The target is a glyoxalase from Micrococcaceae, possibly a single domain of the protein.

Target sequence: MLTTWTLTFDCAAPAQLASFWKAALGYVDAEAPAGFVSWEDWLIACEVPPAEWDDGAVICDPTGVGPQISMLKVPEAKIAKNRIHLDVKIGLGRDQPAEQRGARVEAKVEQLIQLGAKELSKHFMHGHLDHVVLADPEGNEFCVV

Starting minibinder sequence: SEVERKAEEARERLREKGVNMVAFAAFTDQQVIDTYDLMMNGSDEEILRYLQAQGFPVFHFYAIKVQREKLLQ

Here is the predicted structure of the unmutated complex.
């Protein structure tokens, strides 16, 4: 039996960050509890004030394989580089034709920049784009590979 | 069972303080007992960590936090 795990981002804007990572990973919003159409309906039923609705967000892998990801609003800003980062694996492995792999990486990077990522560096192997380092909208470093 | 009795006692205490029990609807009896104890004796951070360890989406913490205000007056 494997130990399961989840990931939590501390952030300033949970809904915005959740929207970004849904696009990056193909994740969806976590389902609301039984009997509720949405998390907003459930939060209303629990008497949570609207001002607190963006204090968190939760997204999940629709296939059930990847870990749940939560975003938690915190007052502290990021002040140093992350000591852990994610690899968004879109290139389908380095055994793929390099030009086709590089094109998939480039297309994904372009998508993510339009969603608020910042490109930090590009890395080439044998004249073809291999991976790109990006920052998400909260400044967390990650790679598209 | 003893767990069922303790959970019903905790639910009764919560209802007496006007707590909205929708926030607990998804909890097992043991989760009700543990969350009630943390609401009375713990910190918000301990509640958050407990609920995440139980596998609840973080929205459950925010619902419990609101209800805790009623419990503690």
């Amino acid at each position: 039996m494997l130990t399961t795990w989840t990931l939590t981002f501390d952030c300033a804007a949970p809904a915005q960050l959740a929207s970004f990572w849904k696009a990056a990973l193909g994740y969806v919003d976590a389902e609301a509890p039984a009997g509720f159409v949405s998390w907003e309906d459930w939060l209303i039923a629990c008497e949570v004030p609207p001002a607190e609705w963006d204090d968190g967000a939760v997204i999940c892998d629709p296939t059930g394989v990847g870990p749940q990801i939560s975003m938690l609003k915190v007052p502290e800003a990021k002040i140093a580089k992350n000591r852990i980062h994610l690899d968004v694996k879109i290139g389908l492995g380095r055994d793929q034709p390099a030009e086709q792999r590089g094109a998939r990486v480039e297309a994904k990077v372009e998508q993510l920049i339009q969603l608020g990522a910042k490109e930090l560096s590009k890395h080439f192997m044998h004249g073809h784009l291999d991976h790109v380092v990006l920052a998400d909208p909260e400044g967390n470093e990650f790679c598209v590979v | 069972s003893e767990v069922e009795r303790k959970a019903e006692e905790a639910r009764e205490r919560l209802r007496e303080k006007g707590v909205n029990m929708v926030a607990f609807a998804a909890f097992t009896d043991q989760q009700v007992i543990d969350t009630y104890d943390l609401m009375m004796n713990g910190s918000d951070e301990e509640i958050l960590r407990y609920l995440q360890a139980q596998g609840f989406p973080v929205f459950h913490f925010y619902a419990i936090k609101v209800q805790r205000e009623k419990l503690l007056q």

All structures and binding effects described here are computed, and none has been tested by experiment.

## Mutant 1: V22N

V22N, in the binder's second helix, brings computed binding down. The valine rests against the target's F36 and C46. Asparagine leaves both and lies against target A45, forming a hydrogen bond to its backbone, while binder Y62 gains a contact with target G56. The new bond apparently does not repay the loss of nonpolar packing. The starting sequence remains the working design, the best so far and the basis for the next mutant.

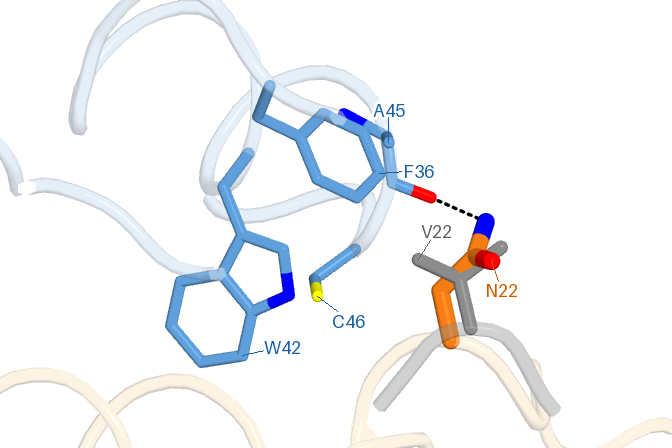
V22N near target F36, W42, A45 and C46, with the old side chain in gray, the new one in orange and target residues in blue. The close-ups each come from a single predicted structure, whose polar contacts are dashed; the discussion ignores those that don't recur across predictions.

## Mutant 2: F59D

With F59D, in the binder's fifth helix, computed binding goes down. The phenylalanine ring touches W39, W42 and L43 on a target helix and G56, A57 and V58 on a target strand. Aspartate reaches only W39. A short, charged side chain probably leaves this hydrophobic pocket underfilled and is costly to remove from water. F59 stays.

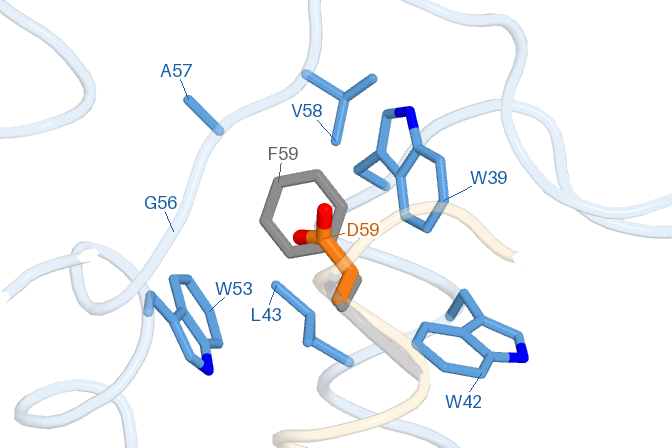
F59D among target W39, W42, L43, G56, A57 and V58.

## Mutant 3: A63L

A63L sends computed binding sharply down. The alanine, one helical turn beyond binder F59, sets its methyl group against the target's W42 and C46. With leucine, the model cannot place the binder reliably, so there are no new contacts to interpret. Since both residues are nonpolar, lack of room is the likely problem. The working design keeps alanine.

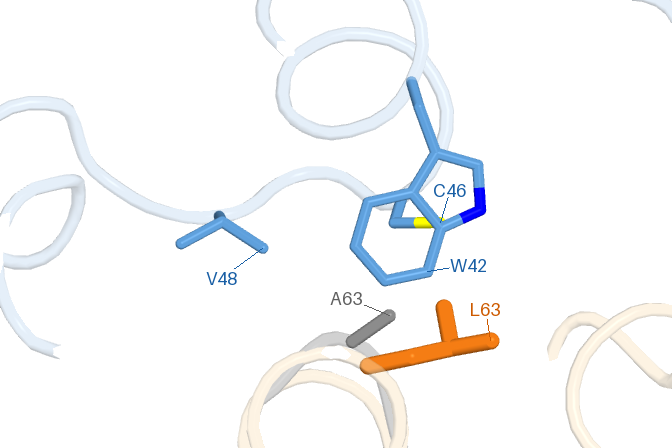
A63L beside target W42, C46 and V48.

## Mutant 4: F59E

Computed binding falls with F59E. Glutamate, one carbon longer than aspartate, touches the target's W39 and W42 but loses phenylalanine's contacts with target L43 and the strand residues G56, A57 and V58. Binder N20 also loses its hydrogen bond to target E47. Both acidic replacements thus suggest that the pocket prefers a broad, uncharged surface, and F59 is retained.

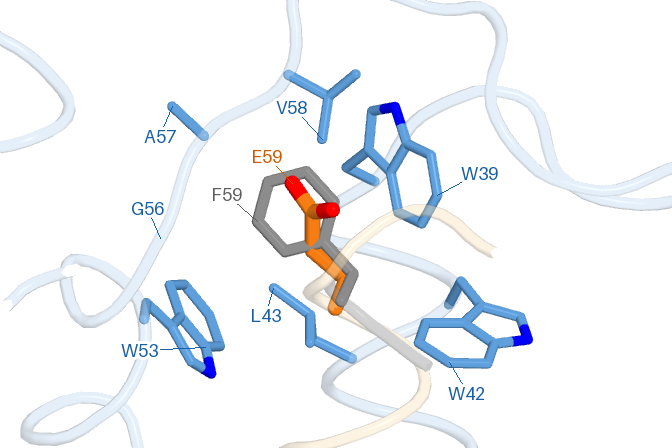
F59E with target W39, W42, L43 and the strand residues G56 to V58.

## Mutant 5: A63E

The mutation A63E drives computed binding far down. Alanine's fit against target W42 and C46 gives way to a complex too uncertain to read. Glutamate and leucine differ in polarity but are both larger than alanine, which points to crowding as the shared cause. Charge may add to the penalty here. The mutation is discarded.

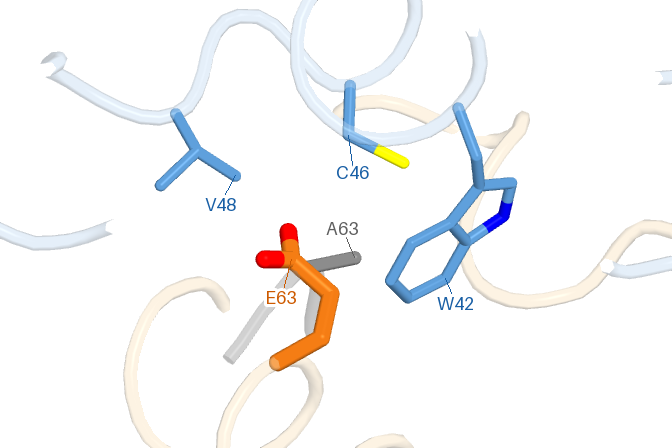
A63E next to target W42, C46 and V48.

## Mutant 6: F59Y

F59Y leaves computed binding about the same. Tyrosine preserves the ring's contacts with target W39, W42, L43, A57 and V58, gives up G56 and adds a hydrogen bond to the backbone of target V58. The aromatic ring seems to do most of the work, and the new bond may merely offset the cost of burying a hydroxyl group. The working design continues with phenylalanine.

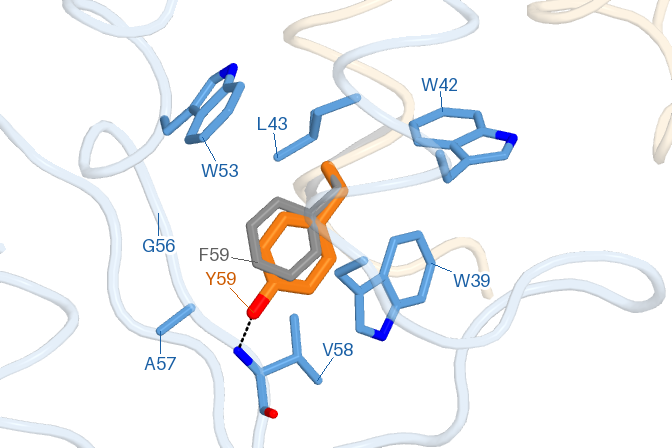
F59Y surrounded by target W39, W42, L43, G56, A57 and V58.

## Mutant 7: H60Y

With H60Y, computed binding goes up. The histidine, next to F59 in the binder's fifth helix, lies against the target's W39 and W42. Tyrosine keeps both contacts and extends to P33 in a target loop. Its larger ring plausibly covers the tryptophans better, and proline is also a common packing partner for aromatic side chains. This mutant becomes the working design.

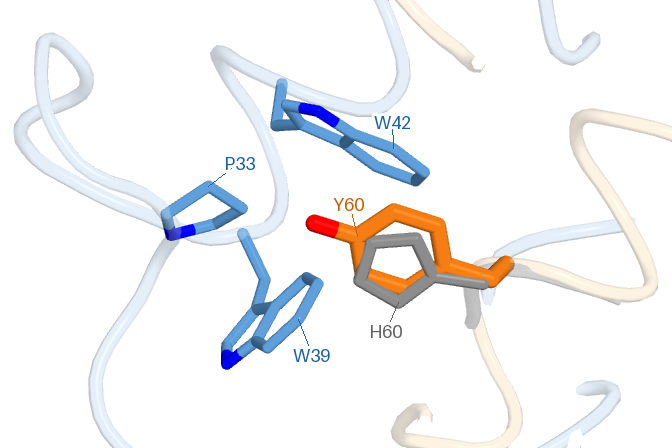
H60Y alongside target P33, W39 and W42.

## Mutant 8: E69K

Computed binding is essentially unchanged by E69K. The position lies late in the binder's fifth helix, and neither glutamate nor lysine makes a lasting contact with the target. Although the target surface carries several acidic residues, reversing a charge seems to accomplish little without a partner in steady reach. E69 remains.

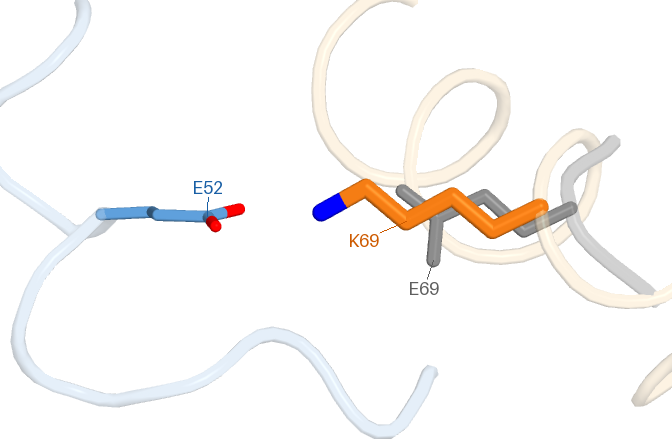
E69K shown with target E52.

## Mutant 9: V22H

V22H lowers computed binding. Histidine keeps valine's contact with the target's F36 but exchanges C46 for A45. Asparagine at this position also loses C46, so both results suggest that a compact, nonpolar side chain fits between F36 and C46 better than a polar one. The working design keeps valine.

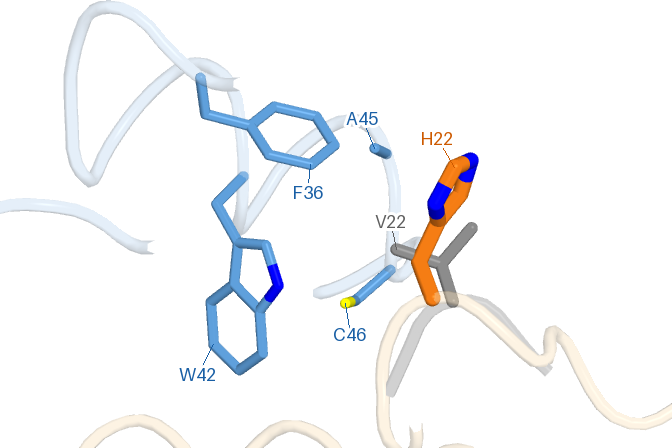
V22H near target F36, W42, A45 and C46.

## Mutant 10: L48V

Under L48V, in the binder's fourth helix, computed binding goes down. Leucine only grazes the target's L72, and the shorter valine has no persistent target contact. So faint a contact hardly explains the result. Valine is less favorable in helices than leucine and might disturb the binder's own structure, but that is conjecture. L48 is kept.

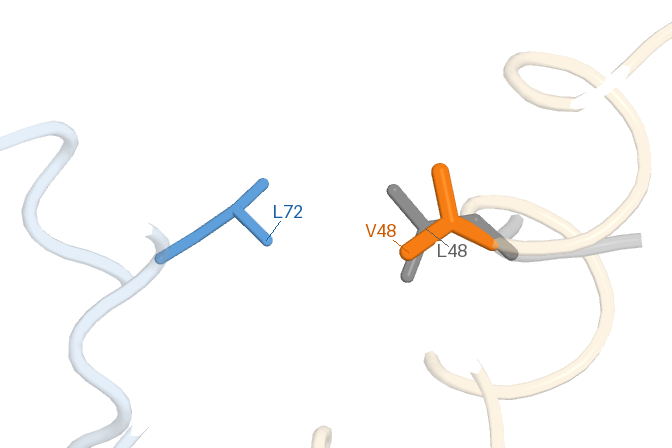
L48V shown with target L72.

## Mutant 11: Q67E

Q67E takes computed binding down. The glutamine, in the binder's fifth helix, forms a hydrogen bond to the backbone of target C46. Glutamate has nearly the same shape but lacks the amide's hydrogen-bond donor, and it puts a negative charge close to target E47. The lost bond and the repulsion probably both contribute. Binder N20, V22 and A23 gain contacts with target C46, A45 and W42, respectively, yet these do not make up the difference. Q67 stays.

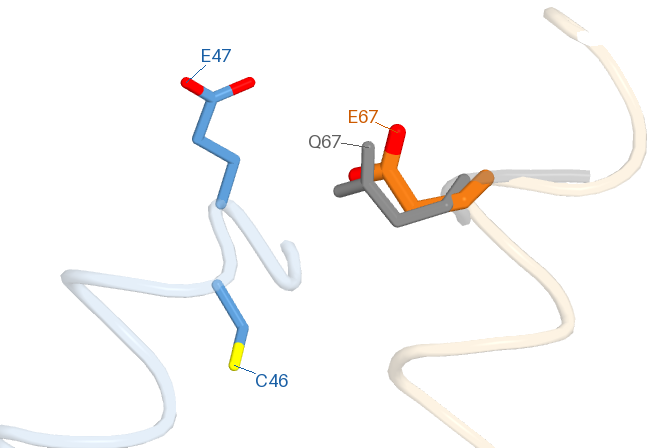
Q67E beside target C46 and E47.

## Mutant 12: F59Y with Y60

F59Y, now made in the working design that carries Y60, again leaves computed binding roughly level. In this background, phenylalanine touches target W39, L43, G56, A57 and V58. Tyrosine trades G56 for W42 and once more forms a hydrogen bond to the backbone of target V58, while binder Y60 loses touch with target P33. Either ring appears to suit the pocket, and phenylalanine is retained.

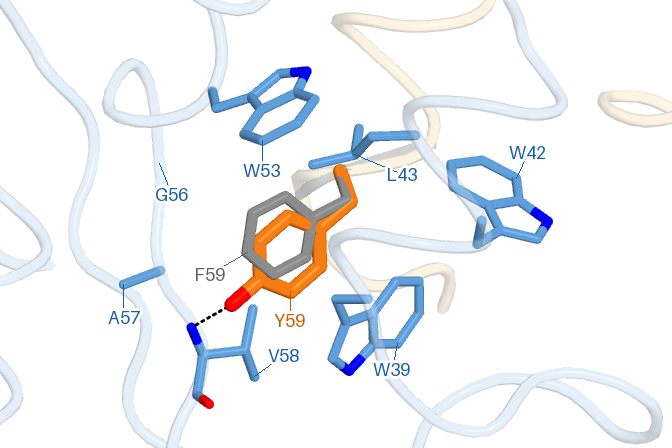
F59Y in the Y60 background, with target W39, W42, L43, G56, A57 and V58.

## Mutant 13: Y60Q

Computed binding drops steeply with Y60Q. Of tyrosine's three target partners, P33, W39 and W42, glutamine keeps only W42. The hydrogen bond between binder N20 and target E47 also disappears. Histidine and tyrosine each span both tryptophans, which suggests that a flat ring serves this surface much better than a flexible, polar chain. The working design keeps Y60.

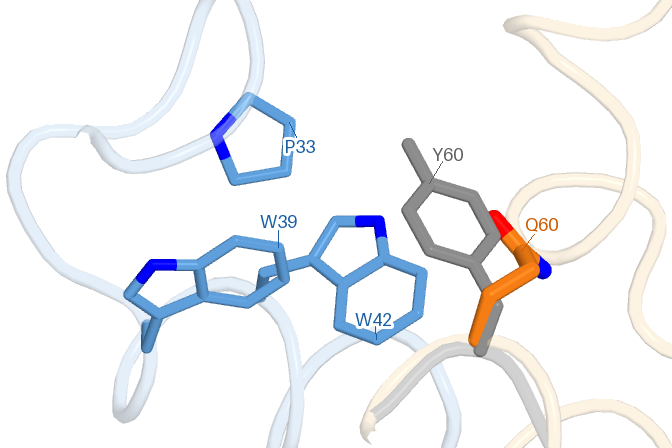
Y60Q facing target P33, W39 and W42.

## Mutant 14: A63I

With A63I, computed binding goes far down. Where alanine fits against the target's W42 and C46, isoleucine yields no dependable model of the complex. Isoleucine branches right next to the backbone, so its bulk is especially hard to accommodate in a tight space. The result agrees with the size limit inferred from leucine and glutamate, and the mutation is dropped.

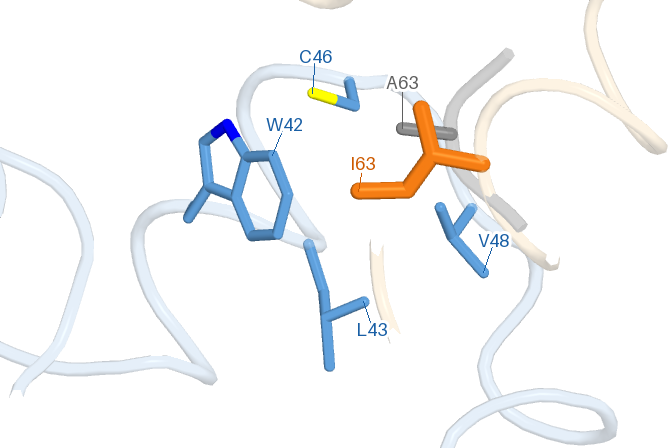
A63I among target W42, L43, C46 and V48.

## Mutant 15: A63H

A63H cuts computed binding sharply. Histidine touches target C46 and forms a hydrogen bond to its backbone, but loses alanine's contact with W42. Elsewhere, binder N20, V22 and F59 gain contacts with target C46, A45 and W42, respectively. Binder V58 separates from target V58, and binder V66 from target V48.

These losses lie on either side of position 63 along the binder's helix, as might be expected if the larger side chain shifts the helix from its seat. One added hydrogen bond apparently cannot offset a poorer overall fit. Alanine stays.

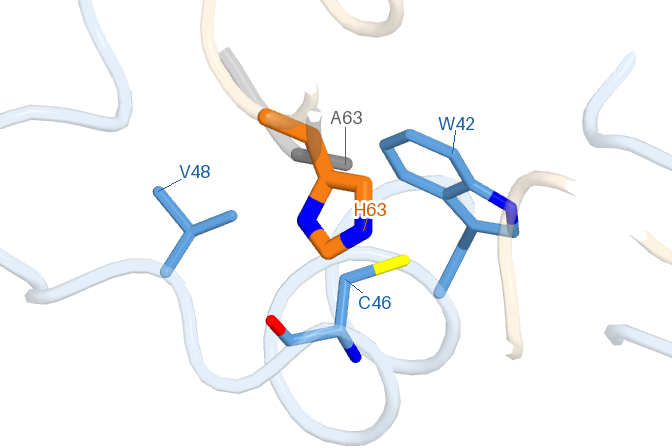
A63H next to target W42, C46 and V48.

## Mutant 16: K70R

K70R makes no appreciable difference to computed binding. Lysine, near the end of the binder's fifth helix, forms a salt bridge with target E47, and arginine preserves it. Binder N20, V22 and A23 pick up contacts with target C46, A45 and W42, respectively, without evident benefit. Either positive side chain seems adequate, and the working design retains lysine.

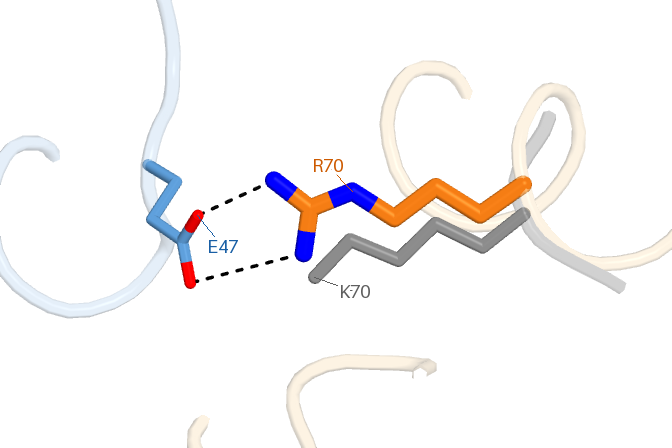
K70R with target E47.

## Mutant 17: Y60G

The mutation Y60G sends computed binding far down. Glycine removes the ring that lies against target P33, W39 and W42, and the binder's placement becomes uncertain. Glycine may also weaken the helix, but glutamine suits helices well and likewise fares much worse than tyrosine. Loss of the aromatic surface is therefore the simpler explanation for both. Y60 remains.

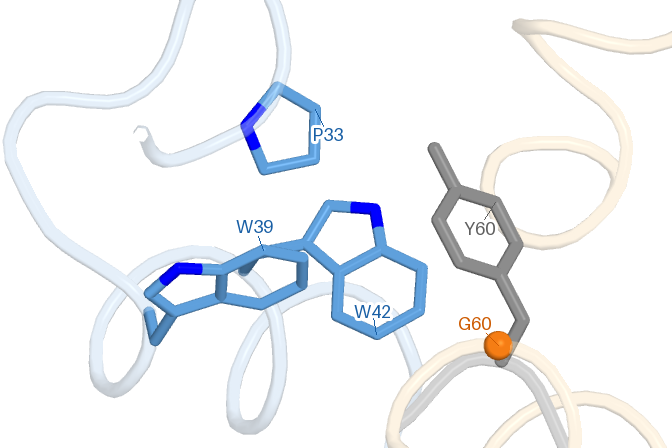
Y60G near target P33, W39 and W42.

## Mutant 18: Y62L

Computed binding goes up with Y62L. The tyrosine, in the binder's fifth helix, rests against D55 in a target loop and forms a hydrogen bond to its backbone. Leucine keeps the contact without the bond, and binder F59 regains its contact with target W42. The smaller, helix-favoring leucine may let this part of the binder settle more closely, although the contacts do not establish the cause. Y62L joins H60Y in the working design.

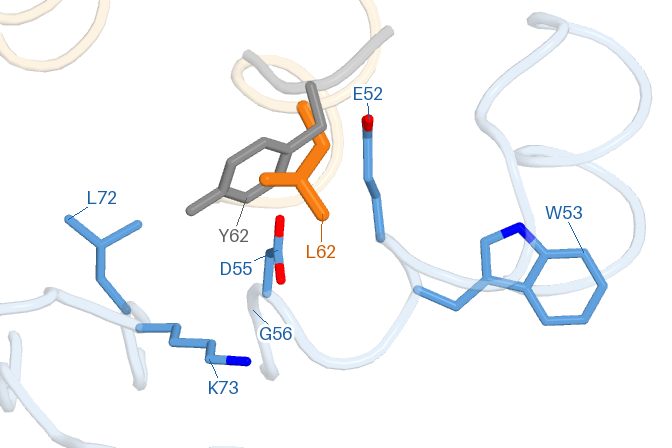
Y62L with target D55 and nearby E52, W53, G56, L72 and K73.

## Mutant 19: L62N

L62N moves computed binding down. Both leucine and asparagine touch the target's D55, so the contacts alone do not explain the difference. Asparagine is more polar and less favorable in a helix, and either property could matter. Because it is also smaller than tyrosine, reduced size is unlikely to be the whole reason for leucine's advantage. The working design keeps L62.

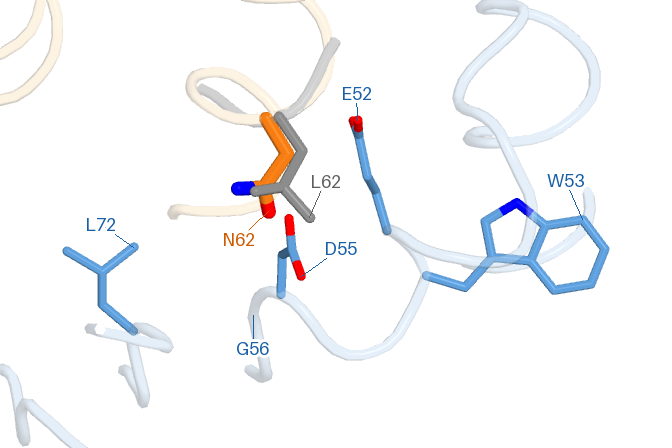
L62N with target D55 and nearby E52, W53, G56 and L72.

## What the target favors

The best design overall carries H60Y and Y62L. Its computed binding is far above that of the starting design, and its interface is predicted with confidence.

Final minibinder sequence: SEVERKAEEARERLREKGVNMVAFAAFTDQQVIDTYDLMMNGSDEEILRYLQAQGFPVFYFLAIKVQREKLLQ

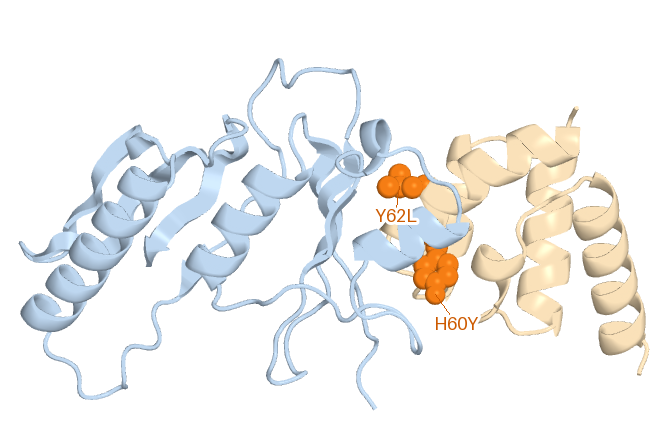
The final complex, with the target in pale blue, the binder in pale orange and the side chains changed by H60Y and Y62L as orange spheres.

The predictions favor a binder helix that presents two neighboring aromatic rings to the target's W39 and W42. At binder position 59, phenylalanine and tyrosine serve about equally, reaching across to target L43 and the target strand. At position 60, tyrosine is the best residue tried. Its contact with target P33 is absent from the final model, so coverage of the tryptophans is the more consistent feature. Position 63 favors a small side chain against target W42 and C46, with every tested replacement for alanine faring far worse.

Around this center, the predictions favor valine at binder position 22 against target F36 and C46, leucine at 62 beside target D55, and leucine at 48 for reasons that remain unclear. They also favor a hydrogen-bond donor at 67 for the backbone of target C46, and accept either lysine or arginine at 70 opposite target E47. Binder N20, Q52, P57, V58 and V66 also touch the target in the final model, but their preferences are untested.

The changes to avoid, by these predictions, are an acid at binder position 59 or 67, loss of the ring at 60, added bulk at 63, and polar replacements for V22 or L62. In these models, preserving a close nonpolar fit appears to matter more than adding a hydrogen bond.